# Side-chain choices for a minibinder against a Eubacteriales acyl-CoA N-acyltransferase

Target, an acyl-CoA N-acyltransferase from Eubacteriales: MGVELKKITHKDIDDFKLIQKWNNDNSIKYLLRPNFKEGEIEDIILEELIEGTRINEYKHTYMIVENDKKVGFVTINTNFKMLFNESDDTAWISICVGDNKCRGKGIGLKVMKLLEDKVMKLGKNKIELGVFEYNTKAINFYKKNGYKAIGKSENFVYYNGNWYSDIRMEKQINL

Starting minibinder, 78 residues: MEERLRELVEKVIENFESEEVSVVDYDVEVLDDGSVEVSLLLYDAETDTYREKVVVVPASKLNNFAQWVYYLFLNGRF

Predicted complex (target, then binder):
């Protein structure tokens, strides 16, 4: 069996409920969502997630499926307008492995390879992403997978009493 | 200043293209405390209705204005 990426749309309500669950999970929510206030981040409601997909035809959402179990999600945005290095050849991505039991088993590497293949099939040859400064595990994961830091947005997100940067990272795929 | 903020909002709006929901108008207002209020007018073609969505970027965060508008409008990323 193994790992696959299953494309979903805003009509896949049960999948978005699972995405909502992960976005509201206290153990990971500050890794997934920016907190823009000095306080606790509010729970995200299903309608907000659905609207974010409905309004943006360039955002492609996939569930990560491991052995028939949905364990996370990825997004690929082919029209992100806030790139540090503007280019028609660049996709913006995000990755969430929501199931805590799956972390550290090499699933991240498999997901990254599948995601990069999807990006190429969407006609892009470069990837840009943002990662919060305090998310050191994700930063190390991206570096291990060939991503390099290209800059940061300082004082961007609030976490645990402080304001942190959003680190911008980039990788050229399939020259 | 306000002209540049409007240019940045227009760039944020360029992220959104959809047959179902569109941003059809916007407004930008610099408030007395230096924060910036951005309103987006959305049209939903499935219901033939309009709705307004309002976000506020604090004065201390204007160096990240466009990104904050984008993420506040979408309530984060996923």
């Amino acid at each position: 069996m193994g790992v696959e990426l299953k494309k979903i749309t805003h009509k896949d309500i049960d999948d978005f409920k699972l995405i909502q669950k992960w976005n509201n999970d206290n153990s990971i929510k500050y890794l997934l969502r920016p907190n823009f206030k000095e306080g606790e981040i509010e729970d995200i409601i299903l309608e907000e997630l659905i609207e974010g997909t409905r309004i943006n035809e360039y955002k492609h959402t996939y569930m990560i499926v491991e052995n028939d179990k949905k364990v996370g999600f990825v997004t690929i945005n082919t029209n992100f307008k806030m790139l540090f290095n503007e280019s028609d050849d660049t996709a913006w991505i995000s990755i969430c492995v929501g199931d805590n039991k799956c972390r550290g088993k090499g699933i991240g590497l498999k997901v990254m390879k599948l995601l990069e293949d999807k990006v190429m099939k969407l006609g892009k040859n470069k990837i840009e992403l943002g990662v919060f400064e305090y998310n050191t595990k994700a930063i190390n994961f991206y570096k291990k997978n060939g991503y390099k830091a290209i800059g940061k947005s300082e004082n961007f997100v609030y976490y645990n009493g402080n304001w942190y940067s959003d680190i911008r990272m980039e990788k050229q795929i399939n020259l | 200043m306000e002209e540049r903020l409007r240019e940045l909002v227009e760039k944020v709006i360029e992220n959104f293209e959809s047959e179902e929901v569109s941003v059809v108008d916007y407004d930008v207002e610099v408030l007395d405390d230096g924060s910036v209020e951005v309103s987006l007018l959305l049209y939903d073609a499935e219901t033939d209705t309009y709705r307004e969505k309002v976000v506020v970027v604090p004065a201390s965060k204007l160096n990240n204005f466009a990104q904050w508008v984008y993420y506040l409008f979408l309530n984060g990323r996923f």

The site on the target included a helix presenting Glu51, Arg54 and Ile55, a loop carrying Phe80, Lys81 and Met82, and an aromatic surface around Phe36 and Phe156. The structures and binding outcomes described here were all predicted by computer, not measured.

## 1. Positions 14, 44 and 73

The first candidate put isoleucine in place of the binder's Glu14, asparagine in place of Asp44 and tryptophan in place of Phe73. Computed binding went down sharply against the parent, meaning the best design so far.

In the parent, Glu14 lay against target Lys81, Asp44 paired with target Arg54, and Phe73 touched target Ile55. Neutral asparagine cannot keep a salt bridge, but no reliable complex was predicted and no single substitution could be blamed.

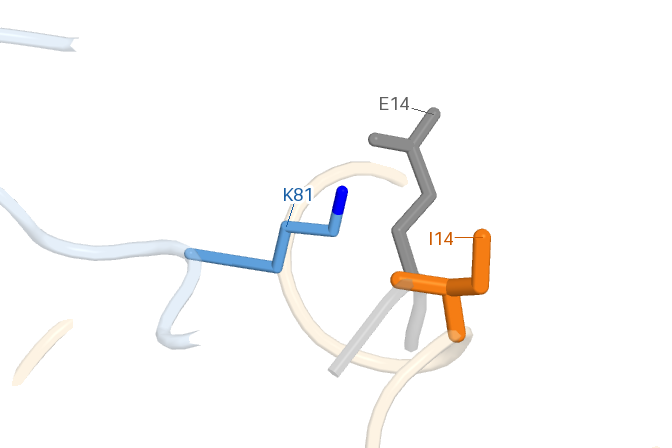
Isoleucine (orange) in place of Glu14 (gray), beside target Lys81 (blue). Only one of the repeated predictions is pictured each time, with dashes for its possible hydrogen bonds; the discussion ignores those that don't recur across predictions.

## 2. Positions 68, 77 and 78

With tyrosine in place of Trp68, serine in place of Arg77 and histidine in place of Phe78, computed binding went up, and this candidate became the parent.

Tyr68 kept tryptophan's contacts with target Phe36 and Phe156, including a hydrogen bond to the latter's backbone, but lost target Trp163. Arg77 had only grazed the target, whereas Phe78 had rested against target Leu49, Lys59, Phe73 and Thr75. Neither Ser77 nor His78 made a lasting contact, so the contacts left the gain unexplained.

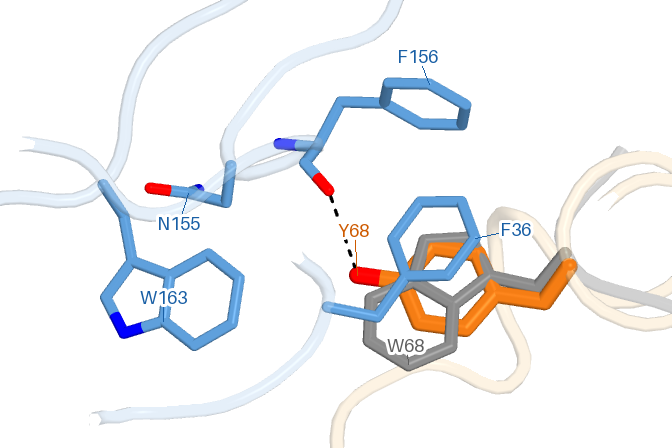
Tyrosine in place of Trp68, with target Phe36, Asn155, Phe156 and Trp163.

## 3. Positions 15, 51 and 67

Glutamate in place of Asn15, lysine in place of Arg51 and arginine in place of Gln67 sent computed binding far down.

Asn15 had hydrogen-bonded to the backbone of target Lys81, Arg51 had paired with target Glu51, and Gln67 had bonded to target Ser153 and Arg168. The new complex was too uncertain to show which interactions survived.

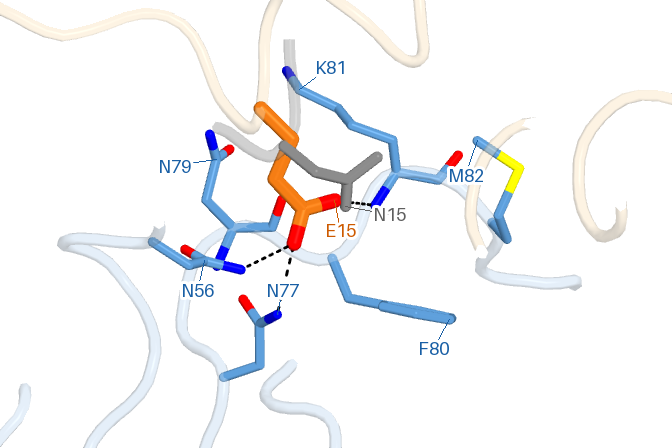
Glutamate in place of Asn15, near target Asn56, Lys81 and Met82.

## 4. Position 16

Tyrosine in place of Phe16 took computed binding down steeply.

Both rings sat against target Ile55, but elsewhere the binder lost polar contacts with target Glu51, Ser153 and Glu154 while its tail gained others. The added hydroxyl may have fitted poorly beside a nonpolar side chain and shifted the binder.

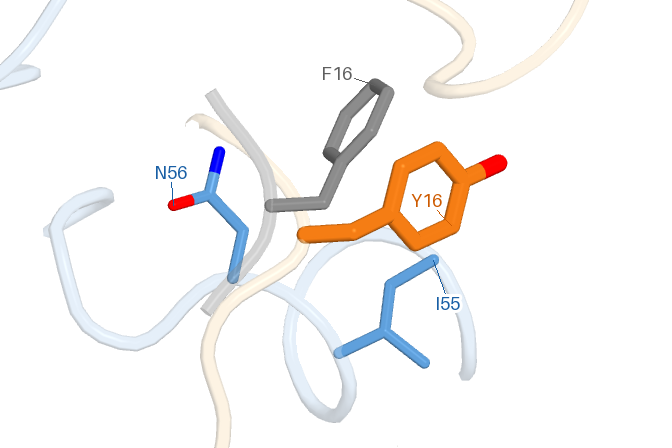
Tyrosine in place of Phe16, beside target Ile55 and Asn56.

## 5. Position 17

This candidate carried arginine in place of Glu17, and computed binding went down.

Arginine kept the backbone hydrogen bonds to target Ile55 and Glu57 and the contacts with target Tyr58. It also removed a negative charge from beside target Glu57, so local contacts did not explain the decline. Farther away, binder Lys53 lost its salt bridge to target Glu51.

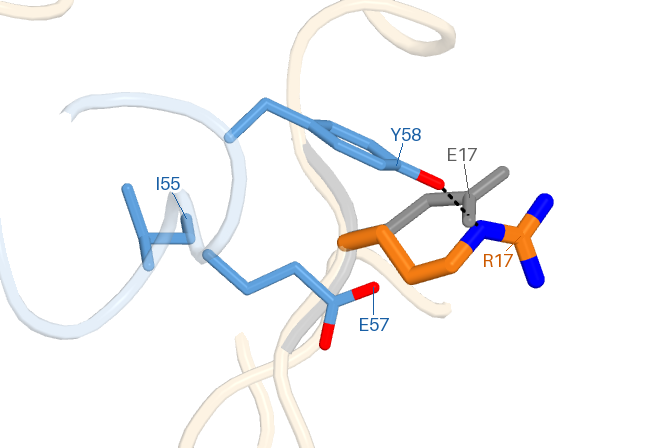
Arginine in place of Glu17, with target Ile55, Glu57 and Tyr58.

## 6. Positions 17, 44 and 74

Next came histidine in place of Glu17, glutamine in place of Asp44 and lysine in place of Leu74. Computed binding went down a long way.

The binder could not be placed with confidence. Removing the charge that Asp44 offered target Arg54 was one possible cause, though Glu17 had also engaged target Tyr58 and Leu74 had brushed target Glu48 and Gly52.

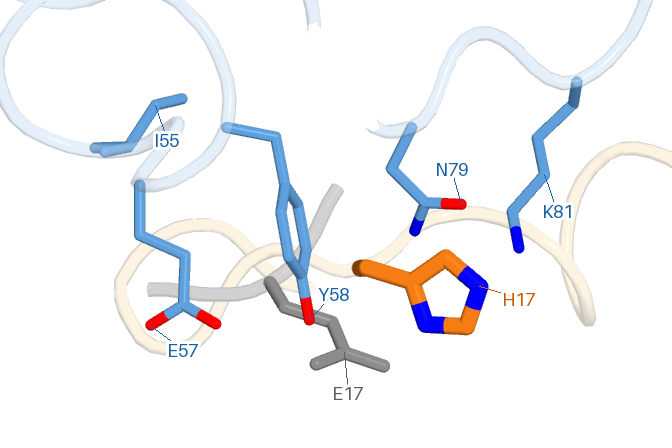
Histidine in place of Glu17, near target Ile55, Glu57 and Tyr58.

## 7. Positions 70, 73 and 78

With lysine in place of Tyr70, threonine in place of Phe73 and phenylalanine in place of His78, computed binding went sharply down.

Tyr70 had covered target Phe80 and Met82, and Phe73 had met target Ile55. No dependable binding mode emerged, perhaps because losing those rings outweighed anything the restored Phe78 offered.

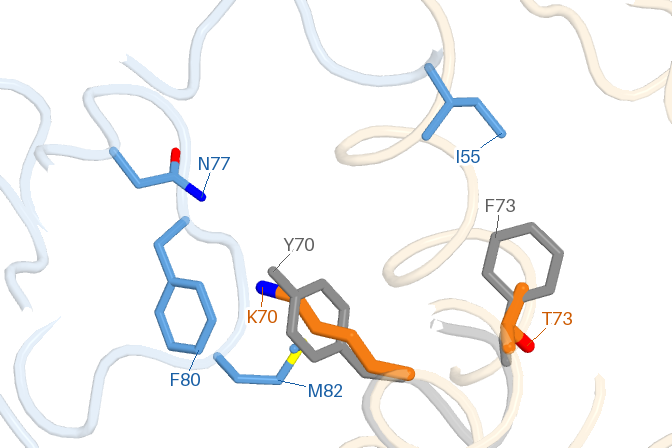
Lysine in place of Tyr70 and threonine in place of Phe73, overlaid on the parent's pose near target Ile55, Phe80 and Met82.

## 8. Position 67

Arginine in place of Gln67, this time alone, drove computed binding far down.

It still touched target Met82 and Phe156, but traded glutamine's hydrogen bonds for a salt bridge to target Asp166. That brought its positive charge close to target Arg168, and the repulsion plausibly cost more than the bridge returned.

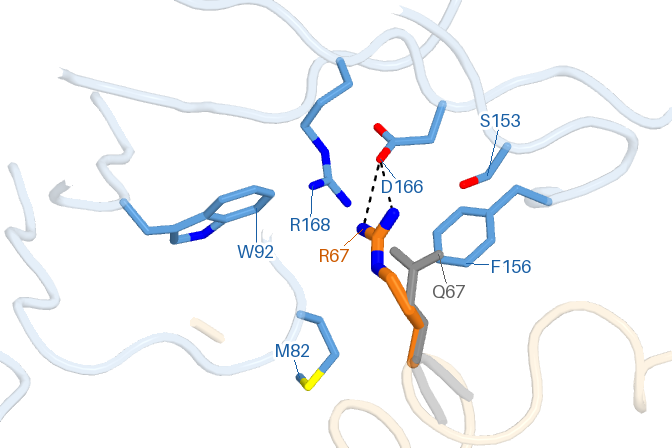
Arginine in place of Gln67, among target Met82, Phe156, Asp166 and Arg168.

## 9. Position 71

The sole substitution was leucine in place of Tyr71, and computed binding went down heavily.

Tyrosine had nestled against target Pro34, Phe36 and Phe156, whereas leucine yielded no trustworthy complex. Flat rings suit proline and aromatic neighbours, and a shorter, branched side chain probably could not span them.

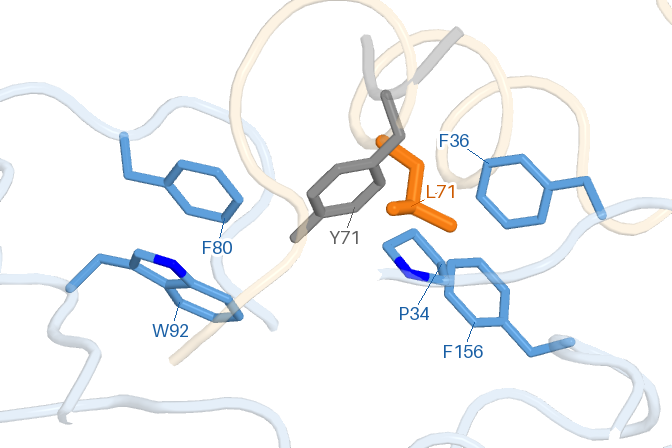
Leucine in place of Tyr71, overlaid on the parent's pose near target Pro34, Phe36 and Phe156.

## 10. Positions 44, 46 and 71

Glutamate in place of Asp44, histidine in place of Glu46 and lysine in place of Tyr71 brought computed binding down steeply.

Both original acids had paired with target Arg54, and the new contacts could not be modelled reliably. Given the leucine result, losing the Tyr71 ring might have sufficed.

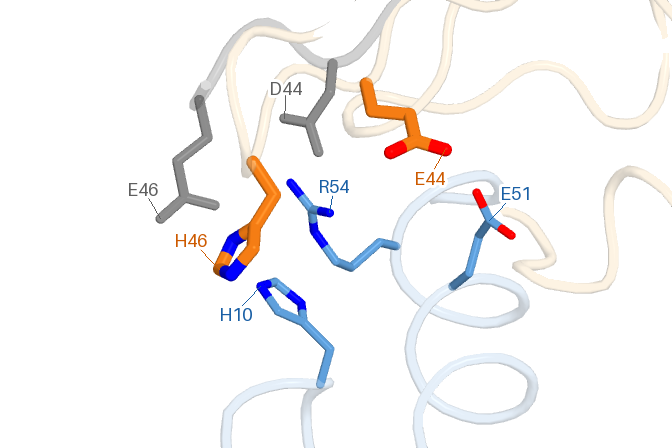
Histidine in place of Glu46 and glutamate in place of Asp44, overlaid on the parent's pose near target His10, Glu51 and Arg54.

## 11. Positions 19, 70 and 71

This candidate combined alanine in place of Glu19, asparagine in place of Tyr70 and phenylalanine in place of Tyr71. Computed binding went far down.

Position 19 stayed peripheral and Phe71 kept tyrosine's partners. Asn70, however, lost target Met82 and scarcely reached target Phe80, while binder Asn15 let go of target Lys81. That suggested position 70 as the cause without isolating it.

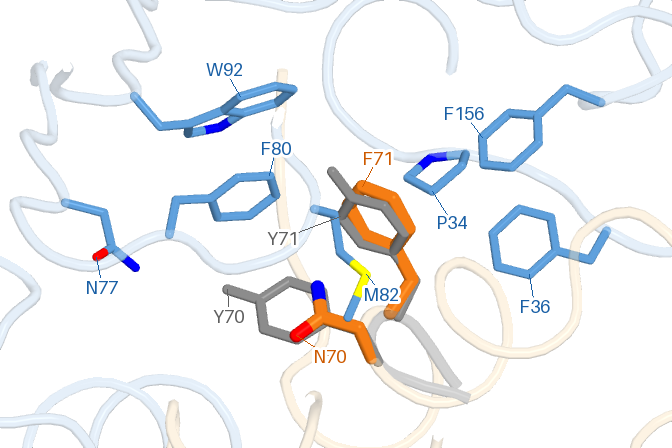
Phenylalanine in place of Tyr71 and asparagine in place of Tyr70, near target Pro34, Phe36, Phe80, Met82 and Phe156.

## 12. Positions 11, 14 and 46

With alanine in place of Lys11, aspartate in place of Glu14 and lysine in place of Glu46, computed binding went down greatly.

Asp14 preserved glutamate's contacts, but Ala11 gave up the salt bridge to target Glu86, and Lys46 the one to target Arg54. Either lost pairing could have mattered.

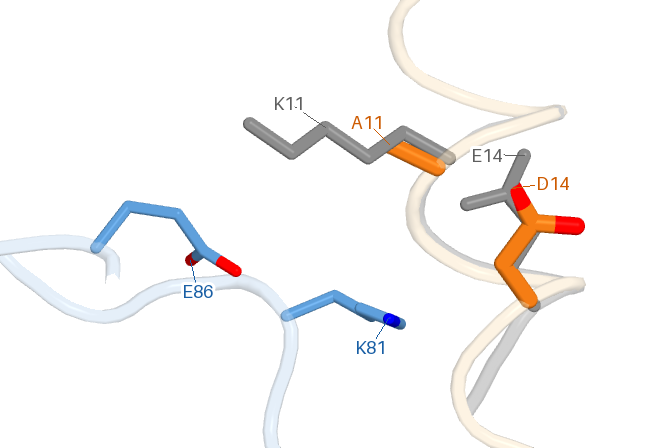
Aspartate in place of Glu14 and alanine in place of Lys11, with target Lys81 and Glu86.

## 13. Position 14

Lysine in place of Glu14 pushed computed binding sharply down.

The side chain still lay against target Lys81, but the backbone hydrogen bond to target Asn79 disappeared, as did several contacts elsewhere. Setting lysine beside lysine may have displaced the binder's first helix.

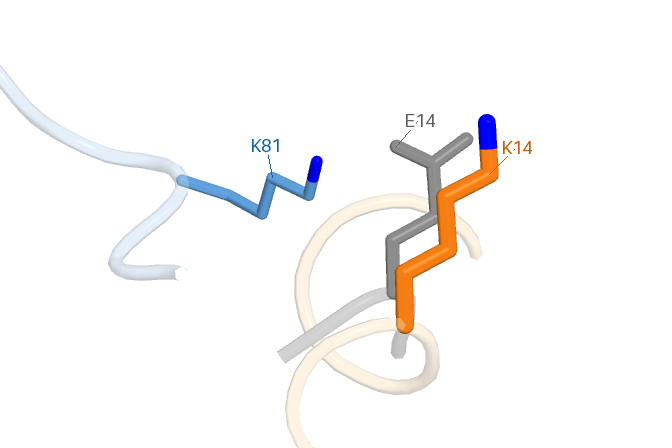
Lysine in place of Glu14, beside target Lys81.

## 14. Position 70

With tryptophan in place of Tyr70, computed binding went down by a wide margin.

The larger ring still met target Phe80 and Met82, but binder Glu14 and Asn15 lost their hydrogen bonds to target Asn79 and Lys81. The Asn70 candidate had lost the same bonds, suggesting that tyrosine's particular shape kept the binder seated against this loop.

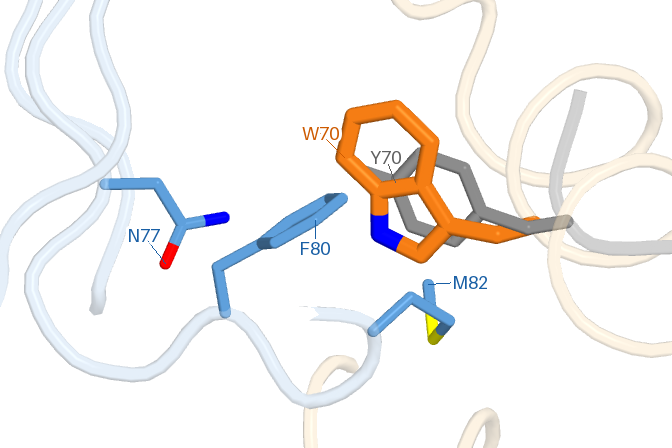
Tryptophan in place of Tyr70, with target Asn77, Phe80 and Met82.

## 15. Position 67

Methionine in place of Gln67 sent computed binding up, making this candidate the parent.

Methionine gave up the hydrogen bonds to target Ser153 and Arg168, kept target Met82 and Phe156, and added target Phe80 and Trp92. This largely hydrophobic pocket apparently suited a flexible nonpolar chain better than glutamine or arginine. Binder Asn75 and His78 also gained hydrogen bonds, to target Glu48 and Leu32. Binder Lys53 lost its salt bridge here too, so that loss alone was unlikely to explain earlier declines.

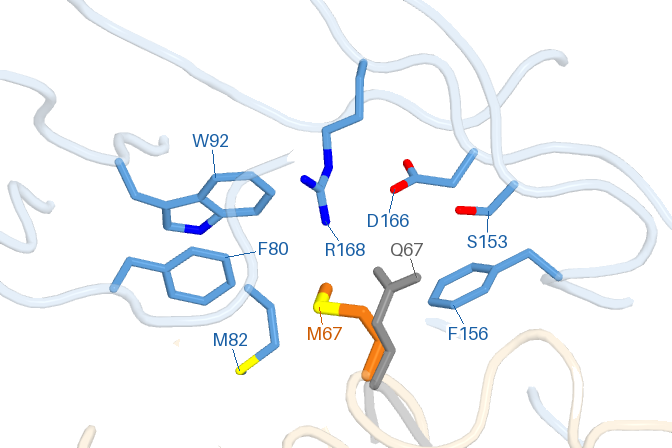
Methionine in place of Gln67, among target Phe80, Met82, Trp92 and Phe156.

## 16. Positions 16, 17 and 70

The new parent received tyrosine in place of Phe16, arginine in place of Glu17 and aspartate in place of Tyr70. Computed binding went steeply down.

Tyr16 kept its neighbours, Arg17 lost target Tyr58, and Asp70 lost target Phe80. The first two substitutions had each been unfavorable alone, and a charge against target Met82 probably added to the cost.

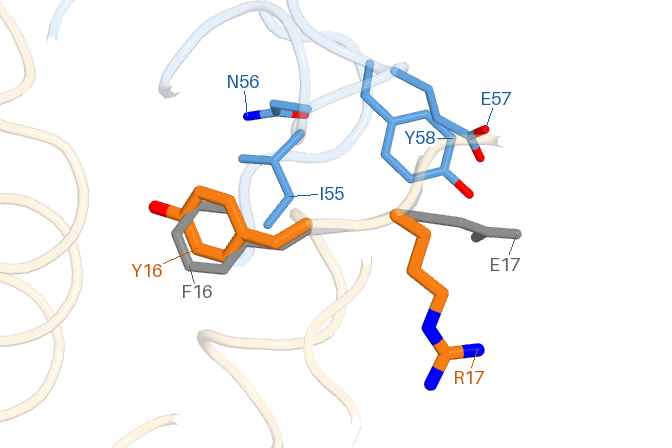
Arginine in place of Glu17 and tyrosine in place of Phe16, with target Ile55, Asn56, Glu57 and Tyr58.

## 17. Positions 14, 66 and 70

Aspartate in place of Glu14, tryptophan in place of Ala66 and leucine in place of Tyr70 took computed binding far down.

The prediction settled on no convincing arrangement. Ala66 had just reached target Met82, so tryptophan may have crowded it, while leucine removed the ring that had covered target Phe80.

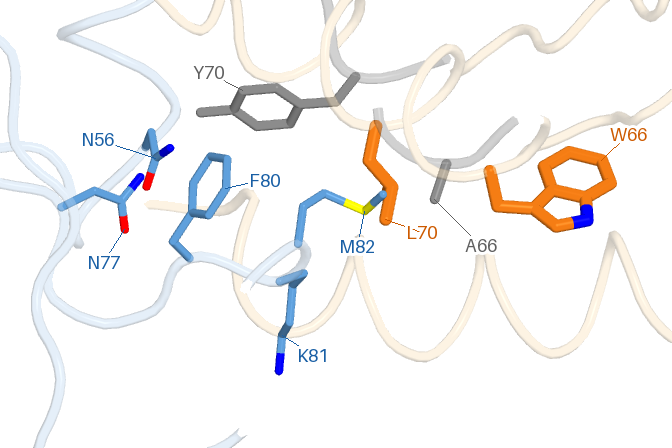
Leucine in place of Tyr70 and tryptophan in place of Ala66, near target Phe80, Lys81 and Met82.

## The resulting design and what the target favored

Candidate 15 was the best overall, carrying Met67, Tyr68, Ser77 and His78. Its computed binding was far above that of the starting design, and its interface was confidently predicted.

Final sequence: MEERLRELVEKVIENFESEEVSVVDYDVEVLDDGSVEVSLLLYDAETDTYREKVVVVPASKLNNFAMYVYYLFLNGSH

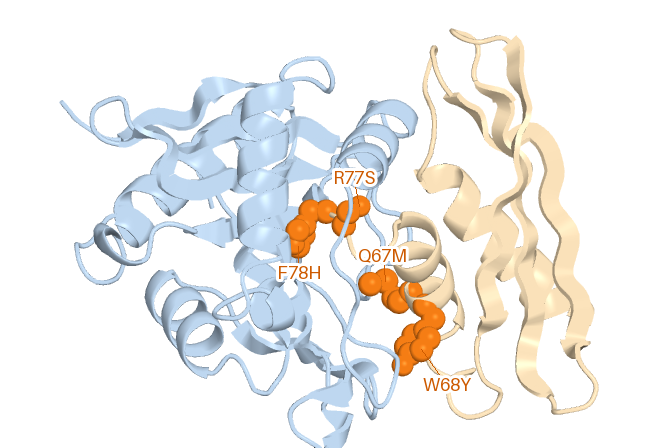
The final complex, with the target pale blue, the binder pale orange and side chains that differ from the start as orange spheres.

The predictions favored a nonpolar and aromatic face on the binder's second helix: methionine at 67 among target Phe80, Met82, Trp92 and Phe156, rings at 68 and 71 against target Phe36 and Phe156, and tyrosine at 70 over target Phe80 and Met82.

Around that core, they favored Phe16 against target Ile55, Glu17 against target Tyr58, and Glu14 and Asn15 along the target's Lys81 loop. Acids at 44 and 46 facing target Arg54, and lysine at 11 facing target Glu86, also looked worth keeping, although these and Asn15 were only changed in combinations.

The clearest things to avoid, by the same predictions, were a positive charge at 14, 17 or 67, an added hydroxyl at 16, a bulkier ring at 70 and loss of the ring at 71.